# Fitting a minibinder to a NUDIX hydrolase

The surface this binder covers is a patchwork of loops, strands and a short stretch of helix. A tryptophan and a proline lie close together on one loop, a leucine sits on another, and a tyrosine and several charged side chains fill out the site. It belongs to a NUDIX family hydrolase from Ketogulonicigenium.

Target sequence: MSVQIPPRKGRIAQRKSQLERTLSTGKLGKSPLGGMVGHADPLYHQVGALCWRKTPKGREVLLVAASSGRWIIPKGWAMPGKSHAAAALTEAWEEAGVKKAKAKNKPIGHYMAIKRTLGGDDVPGIVYVFAAKVRKMSDTYPEATKRARQWLPPARAAALVDEDGLRALLLAFDGTPDAAL

The helical, 92-residue starting binder: SEKAELEQKMVELLEEIIKLLKKQKKENPPNAKKFQKAIDIAKEIKDEIEANGVNEKVVGVSMPLQSLHHALPVSEEIAKLFKEFLNILFPD

In silico complex, binder last:
Amino acid sequence: MSVQIPPRKGRIAQRKSQLERTLSTGKLGKSPLGGMVGHADPLYHQVGALCWRKTPKGREVLLVAASSGRWIIPKGWAMPGKSHAAAALTEAWEEAGVKKAKAKNKPIGHYMAIKRTLGGDDVPGIVYVFAAKVRKMSDTYPEATKRARQWLPPARAAALVDEDGLRALLLAFDGTPDAAL
Amino acid sequence: SEKAELEQKMVELLEEIIKLLKKQKKENPPNAKKFQKAIDIAKEIKDEIEANGVNEKVVGVSMPLQSLHHALPVSEEIAKLFKEFLNILFPD
């Protein structure tokens, strides 16, 4: 049994390093959906929902299982005609059964991720994260049989996710005032 | 093969997207140049997939199309088809 896939791990580290240099030079631009044209490596852009609720024991956040078995937040592509927060909430509904939630259209942060294409290439990208206070869940929703979901304290959720930036957002979540969410 | 079937589906999605973009271009004179650019990019992607399959060039051209597609007042049908295309390109 292989614990790691070294070539992919090396390519991921290289891609993250290149993206950091690009961000420092401003080559990515300011648009959350801005792609690079021409001479730079392509980057994908997605929107994600950090769904949260208050319980007597504190805040909880919602994770879903990717097809790989990794734990992630609900996320997907921006949708023309919708705000980025509305698109993130649509993904939270489809993937996790979040029926009613409130989200500001200002992201609370972003994180870097890698996607593999149908052609086998690893492509770095940015997920912009929108906090969504959940008011109602449903047990019947489009992907109910496709993806597991679970509610966890933010620190427990941080331990399950793979992306360093998502982990950092989750670790910081309890320190963010409700009014900023 | 499964990859080839998915690549053929991507081509079919792009064909329909191009058809609908042409219709919207005619209906939206203020954005006609942007619609034409989207059409041209979609054709380039389709032609590349047909010739060489999904490769780095397809990815490189698909990301500018995503940005332009978001900036246009495209129909809900175009948006749905493009989401399907992206989900095949990035299958998880």
């Amino acid at each position: 049994m292989s614990v790691q896939i070294p070539p992919r791990k090396g390519r991921i580290a290289q891609r993250k390093s290149q993206l950091e240099r690009t961000l420092s030079t401003g080559k990515l631009g300011k648009s959350p959906l801005g792609g690079m044209v021409g001479h730079a490596d392509p980057l994908y852009h997605q929107v994600g929902a950090l769904c949260w609720r208050k319980t007597p024991k504190g805040r909880e956040v919602l994770l879903v299982a990717a097809s790989s078995g990794r734990w992630i937040i609900p996320k997907g592509w921006a949708m023309p005609g919708k705000s980025h927060a509305a698109a993130a909430l649509t993904e939270a509904w489809e993937e996790a059964g979040v029926k009613k939630a409130k989200a500001k259209n200002k992201p609370i942060g972003h994180y870097m991720a890698i996607k593999r294409t149908l052609g086998g290439d690893d492509v770095p990208g940015i997920v912009y994260v929108f906090a969504a206070k959940v008011r109602k869940m449903s047990d019947t929703y489009p992907e109910a049989t496709k993806r597991a979901r679970q509610w966890l304290p933010p620190a427990r959720a941080a331990a399950l996710v793979d992306e360093d930036g998502l982990r950092a957002l989750l670790l910081a979540f309890d320190g963010t005032p409700d009014a900023a969410l | 093969s499964e990859k080839a079937e998915l690549e053929q589906k991507m081509v079919e999605l792009l064909e329909e997207i191009i058809k609908l973009l042409k219709k919207q271009k005619k209906e939206n004179p203020p954005n006609a140049k942007k619609f034409q650019k989207a059409i041209d990019i979609a054709k380039e992607i389709k032609d590349e997939i047909e010739a060489n399959g999904v490769n780095e060039k397809v990815v490189g051209v698909s990301m500018p199309l995503q940005s332009l597609h978001h900036a246009l007042p495209v129909s809900e049908e175009i948006a749905k088809l493009f989401k399907e295309f992206l989900n095949i390109l990035f299958p998880d």

All structures and binding effects here are computed, and would need experiments to confirm them. Each mutant is built from the working design, the best binder so far, and compared with it.

## Helix 4 and the ends of the interface

With E56->D + F90->M, computed binding stays about the same. On binder helix 3, E56 lies against the target's D121, one acid beside another, and the shorter aspartate only grazes it. In the binder's tail, methionine keeps the phenylalanine's contacts with target W77, K115 and V123, trades T117 for Y44, and makes a backbone hydrogen bond to K115. Binder D92 also picks up salt bridges to target K75 and K115, while binder V59 loses target V123. Gains and losses may cancel, and neither change is kept.

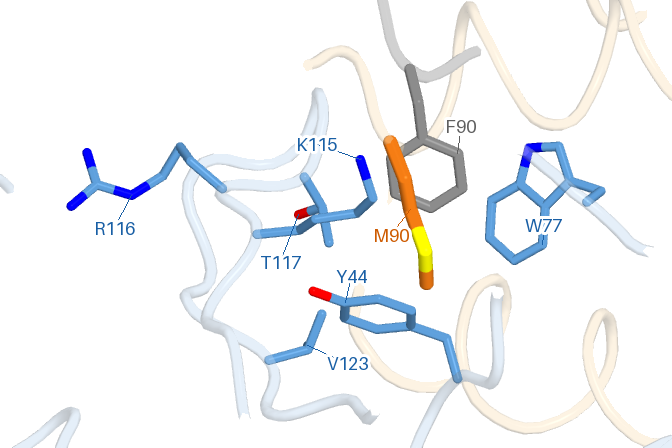
F90->M among target Y44, W77, K115, T117 and V123, with the old side chain in gray, the new one in orange and target residues in blue. Throughout, dashed lines are the polar contacts of just the one model drawn; the description keeps to bonds found in a majority of the models.

A79->E is predicted to diminish binding. This alanine on binder helix 4 rests against the target's P80. Glutamate still touches the proline, but the binder moves on the target. A nonpolar ring offers nothing to a negative charge, so the small alanine is probably the easier fit, and it stays.

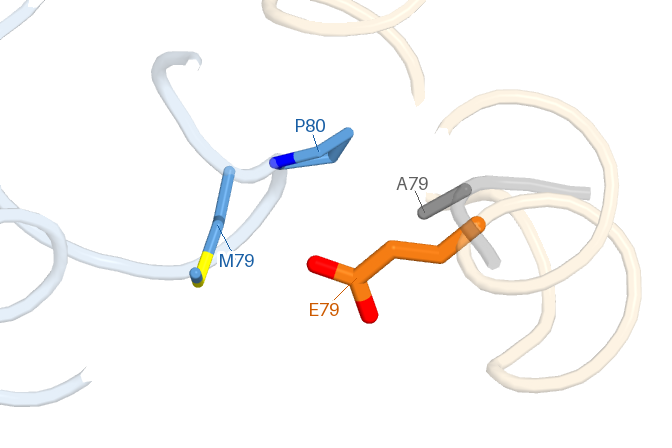
A79->E beside target M79 and P80.

For L89->I, predicted binding is weaker. At the end of binder helix 4, leucine lies against target T117 while its backbone hydrogen-bonds to that of target L118. Isoleucine preserves the hydrogen bond but loses T117, perhaps because a side chain that branches so near the backbone cannot reach the same way. The binder resettles and finds target L19 and H45, evidently without making up the difference.

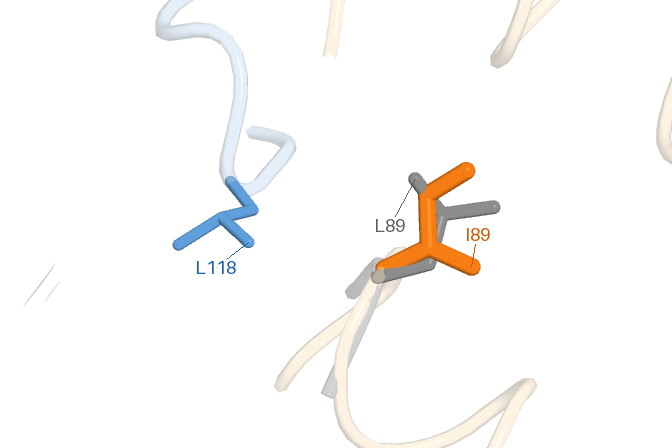
L89->I near target L118, with the old binder overlaid on the new pose.

## Around the target's L118

Computed binding goes down with V54->M + D92->H. Binder V54, in the loop before helix 3, covers target L118 and G119, and methionine does the same. At the binder's tip, histidine leans on target S67, which the aspartate only brushes, and binder P91 gains a contact with L118. The contacts do not explain the decline, and either change could be responsible.

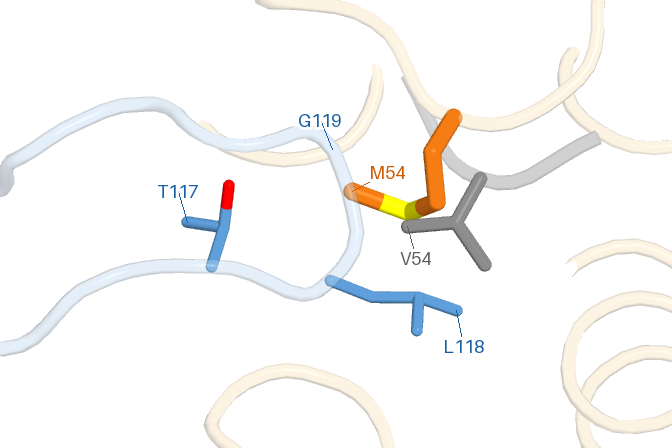
V54->M next to target T117, L118 and G119.

The K3->I mutant is predicted to bind more weakly. K3, on binder helix 1, lies against target L118, whereas isoleucine hardly reaches it. A hydrophobic residue might seem the natural partner for leucine, but lysine has a long hydrocarbon stem beneath its charge, and that reach seems to be what counts here. The working design keeps its lysine.

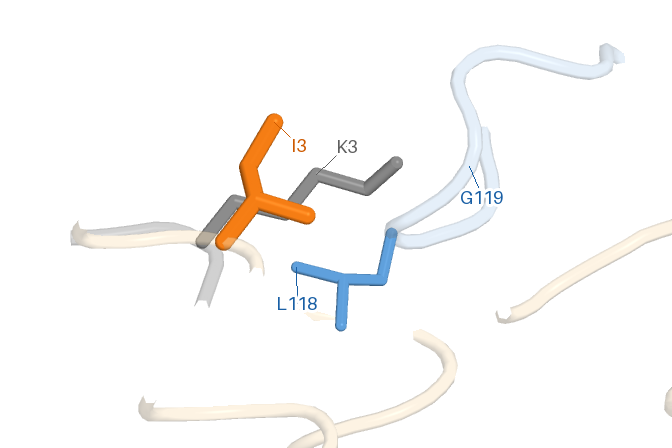
K3->I near target L118 and G119.

## The helices facing the target's W77 and P80

K83->R + L86->A is predicted to diminish binding sharply. Both positions are on binder helix 4. K83 forms salt bridges with the target's E91 and E94; arginine, despite carrying the same charge, loses them and merely skims target M79. Alanine still touches target W77, with much less side chain than leucine offers. The binder shifts, its N87 loses a hydrogen bond to W77, and its V59 leaves target T117. Both the lost charge pairing and the thinner cover on the tryptophan are plausible causes.

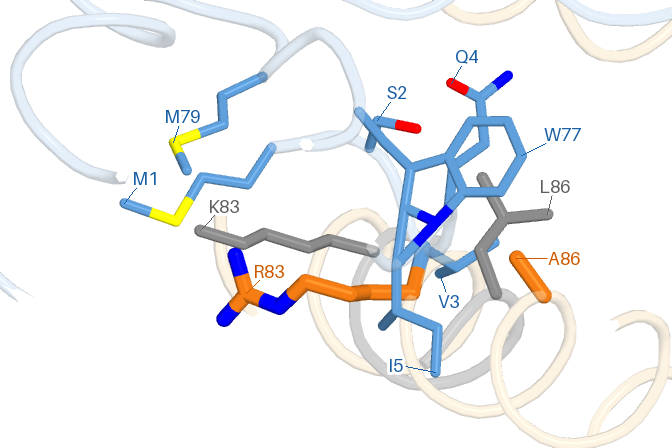
K83->R + L86->A, with target W77, M79 and the N-terminal stretch from M1 to I5.

Predicted binding is weaker for M10->V + Q66->S. M10 on binder helix 1 only grazes target L118, and valine makes no lasting contact. Q66 on binder helix 3 has more to lose: it hydrogen-bonds to the backbone of target H45 and lies against W77. Serine, probably too short to span the gap, does neither, and the binder repositions. That makes position 66 the likelier cause, though the pair cannot be separated.

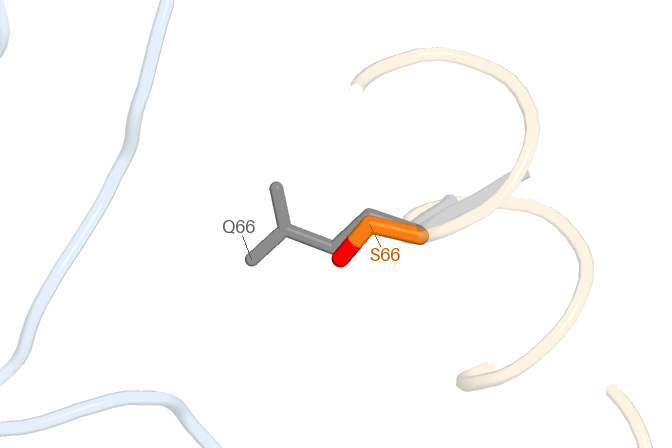
Q66->S, with the old binder overlaid on the new pose and no target residue close enough to draw.

With H70->F + P91->S, computed binding goes down. H70 on binder helix 3 touches target L33, A78 and P80. Phenylalanine holds A78 and adds M79, but gives up L33 and P80. In the binder's tail, serine loses the proline's contact with target T117 and just brushes R116. A poorly fitting ring, a floppier tail or both could account for the result.

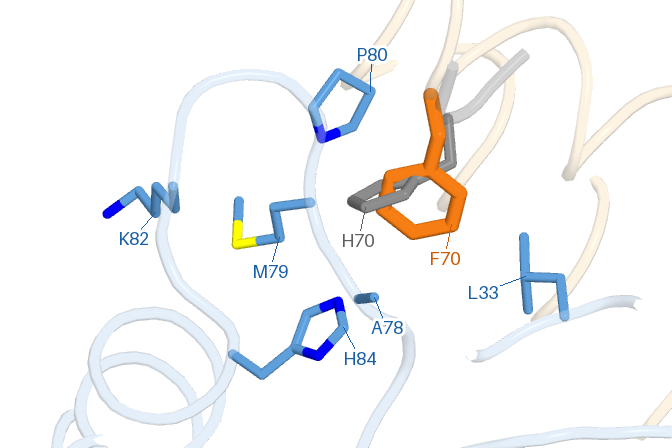
H70->F among target L33, A78, M79 and P80.

H70->M is predicted to boost binding. The binder adjusts its position, and methionine lies along target A78, M79 and P80, giving up the histidine's contact with L33. Its flexible, nonpolar chain can probably follow this hydrophobic loop better than a rigid ring, and unlike phenylalanine it holds on to P80. M70 joins the working design. In the new arrangement, binder Q66 hydrogen-bonds to the backbone of target A78.

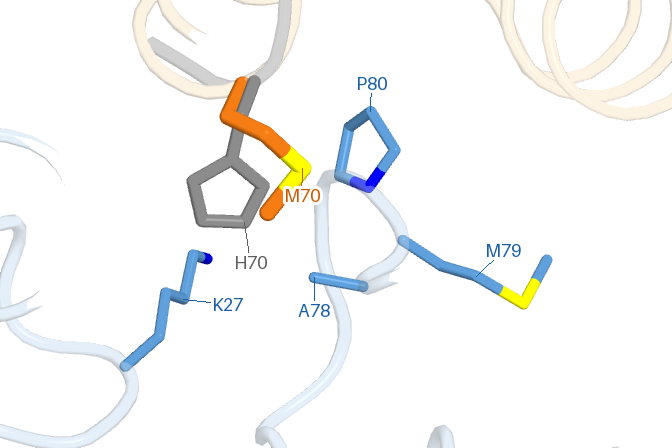
H70->M beside target A78, M79 and P80, with the old binder overlaid on the new pose.

## Along helices 3 and 4

The V54->N + L86->V mutant is predicted to bind far more weakly. The polar asparagine in the binder's loop keeps target L118 but loses G119. Valine on helix 4 still meets target W77, yet the binder moves and its N87 again loses the hydrogen bond to that tryptophan. Both mutants that shorten L86 share this loss and a steep predicted drop, which suggests that leucine helps seat the helix. Each carries a second change, however, so the case is not settled.

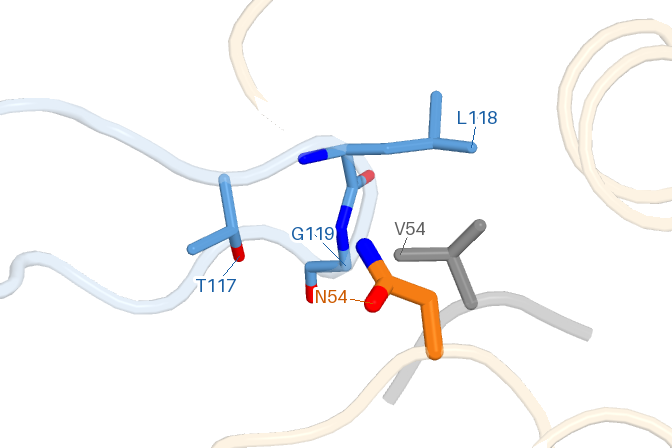
V54->N next to target T117, L118 and G119.

S67->N + I88->M lowers computed binding. In the working design, S67 on binder helix 3 has no stable partner, and asparagine gains a hydrogen bond to the backbone of target G26. On binder helix 4, methionine grazes target L118 just as isoleucine does. The binder shifts, but these contacts give no clear reason for the decline. An extra hydrogen bond does not guarantee a better design.

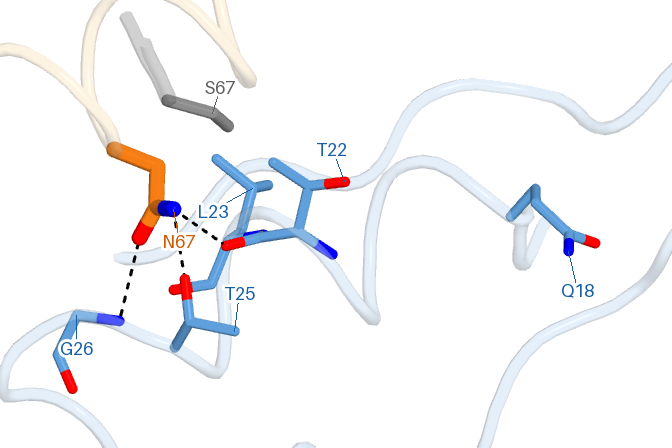
The binder's S67->N near target T22, L23, T25 and G26.

Q66->H leaves predicted binding essentially unchanged. Histidine reproduces the glutamine's hydrogen bond to the backbone of target A78 and also rests against that residue, while a shift brings binder K83 onto target M79. Taken with the serine mutant, this suggests that position 66 needs a polar group with enough reach to find the target's backbone. Glutamine stays.

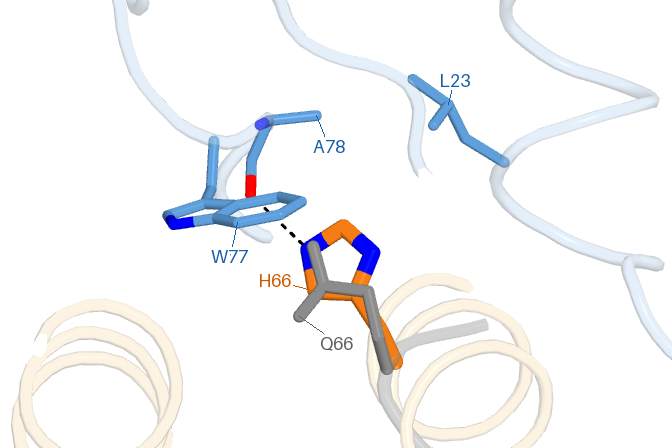
Q66->H near target L23, W77 and A78.

## The start of helix 3 and the tail

Computed binding goes up with E56->L + F90->M. In the working design, binder E56 scarcely reaches target D121; leucine settles against it without bringing a like charge. Binder M90 again touches target Y44, W77 and K115, with a backbone hydrogen bond to K115, though T117 and V123 are given up. As the binder shifts, its D92 gains a backbone hydrogen bond to target S67 and a salt bridge to K75, but also comes near the negative E95, and its P91 leaves T117.

F90->M made no net difference when paired with aspartate at 56, so removing the acid may be what helps. This mutant also carries M70, though, so leucine cannot take sole credit. Both changes enter the working design.

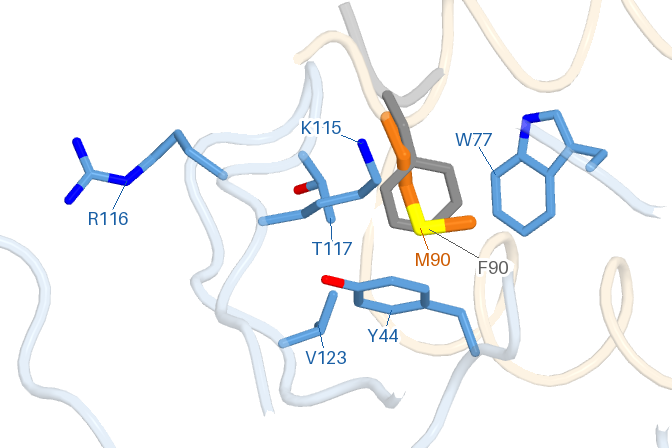
F90->M among target Y44, W77, K115, T117 and V123.

Predicted binding is much weaker after M90->N. Asparagine in the binder's tail keeps only target W77, losing Y44 and K115 along with the backbone hydrogen bond. Binder M63 gains a contact with W77, which does not compensate. Phenylalanine and methionine both serve at position 90, so this spot between aromatic rings and a lysine stem appears to need a large nonpolar side chain.

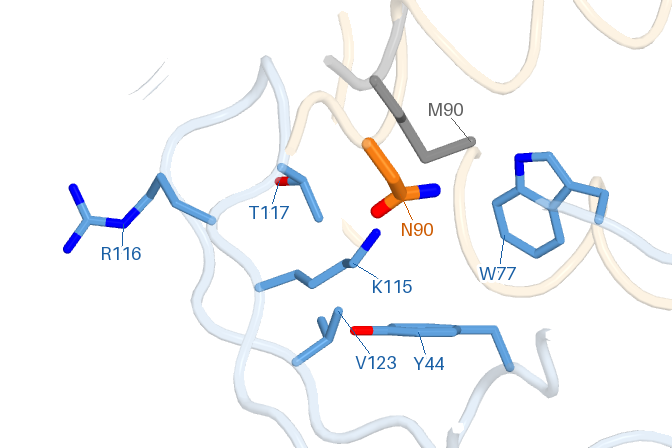
M90->N among target Y44, W77 and K115.

With G60->H, computed binding holds roughly level. The glycine on binder helix 3 makes no lasting contact, while histidine reaches target L43 and the binder moves. There seems to be room for a larger residue but little reward for it, and the change is not adopted.

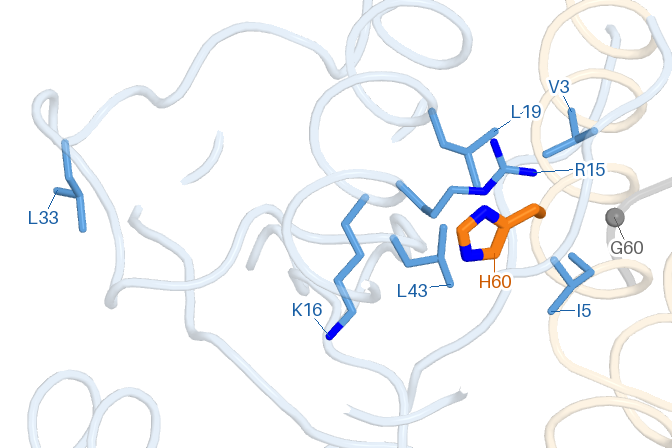
G60->H near target L19, L33 and L43.

## What this surface wants

The best design carries E56->L + H70->M + F90->M. It is predicted to bind far more tightly than the starting binder, and its interface is modelled with confidence.

Final sequence: SEKAELEQKMVELLEEIIKLLKKQKKENPPNAKKFQKAIDIAKEIKDEIEANGVNLKVVGVSMPLQSLHMALPVSEEIAKLFKEFLNILMPD

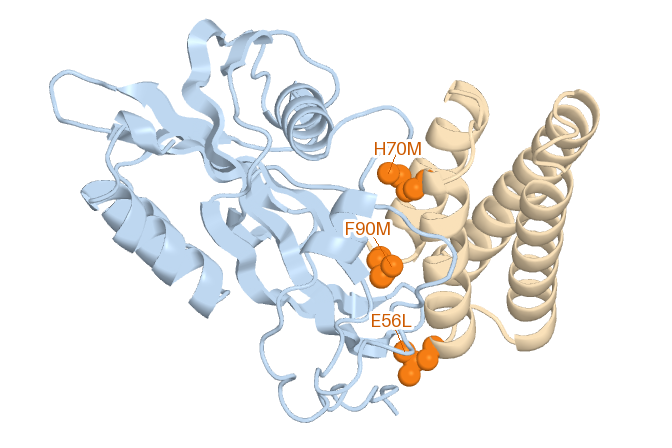
The final complex, with the target in pale blue, the binder in pale orange and the side chains that differ from the start as orange spheres.

The predictions favor nonpolar cover for the target's loop from W77 to P80. On the binder, that means a flexible methionine at 70, a small alanine at 79 and probably a full-length leucine at 86, with N87 hydrogen-bonding to the tryptophan. Binder position 90 wants a large hydrophobic side chain against target W77 and K115, and methionine also reaches Y44. Around target L118, they favor keeping the binder's long K3, its L89 and, less certainly, its V54.

The favored polar anchors on the binder are K83, paired with target E91 and E94, and a glutamine or histidine at 66 that reaches the target's backbone. In the final model, binder D92 also pairs with target K75, K115 and R147. The predictions argue against an acid at binder position 79, a small polar residue at 90 and isoleucine at 3 or 89. More tentatively, they discourage shortening 66 or 86, swapping K83 for arginine, and leaving a negative charge at 56 beside the target's D121.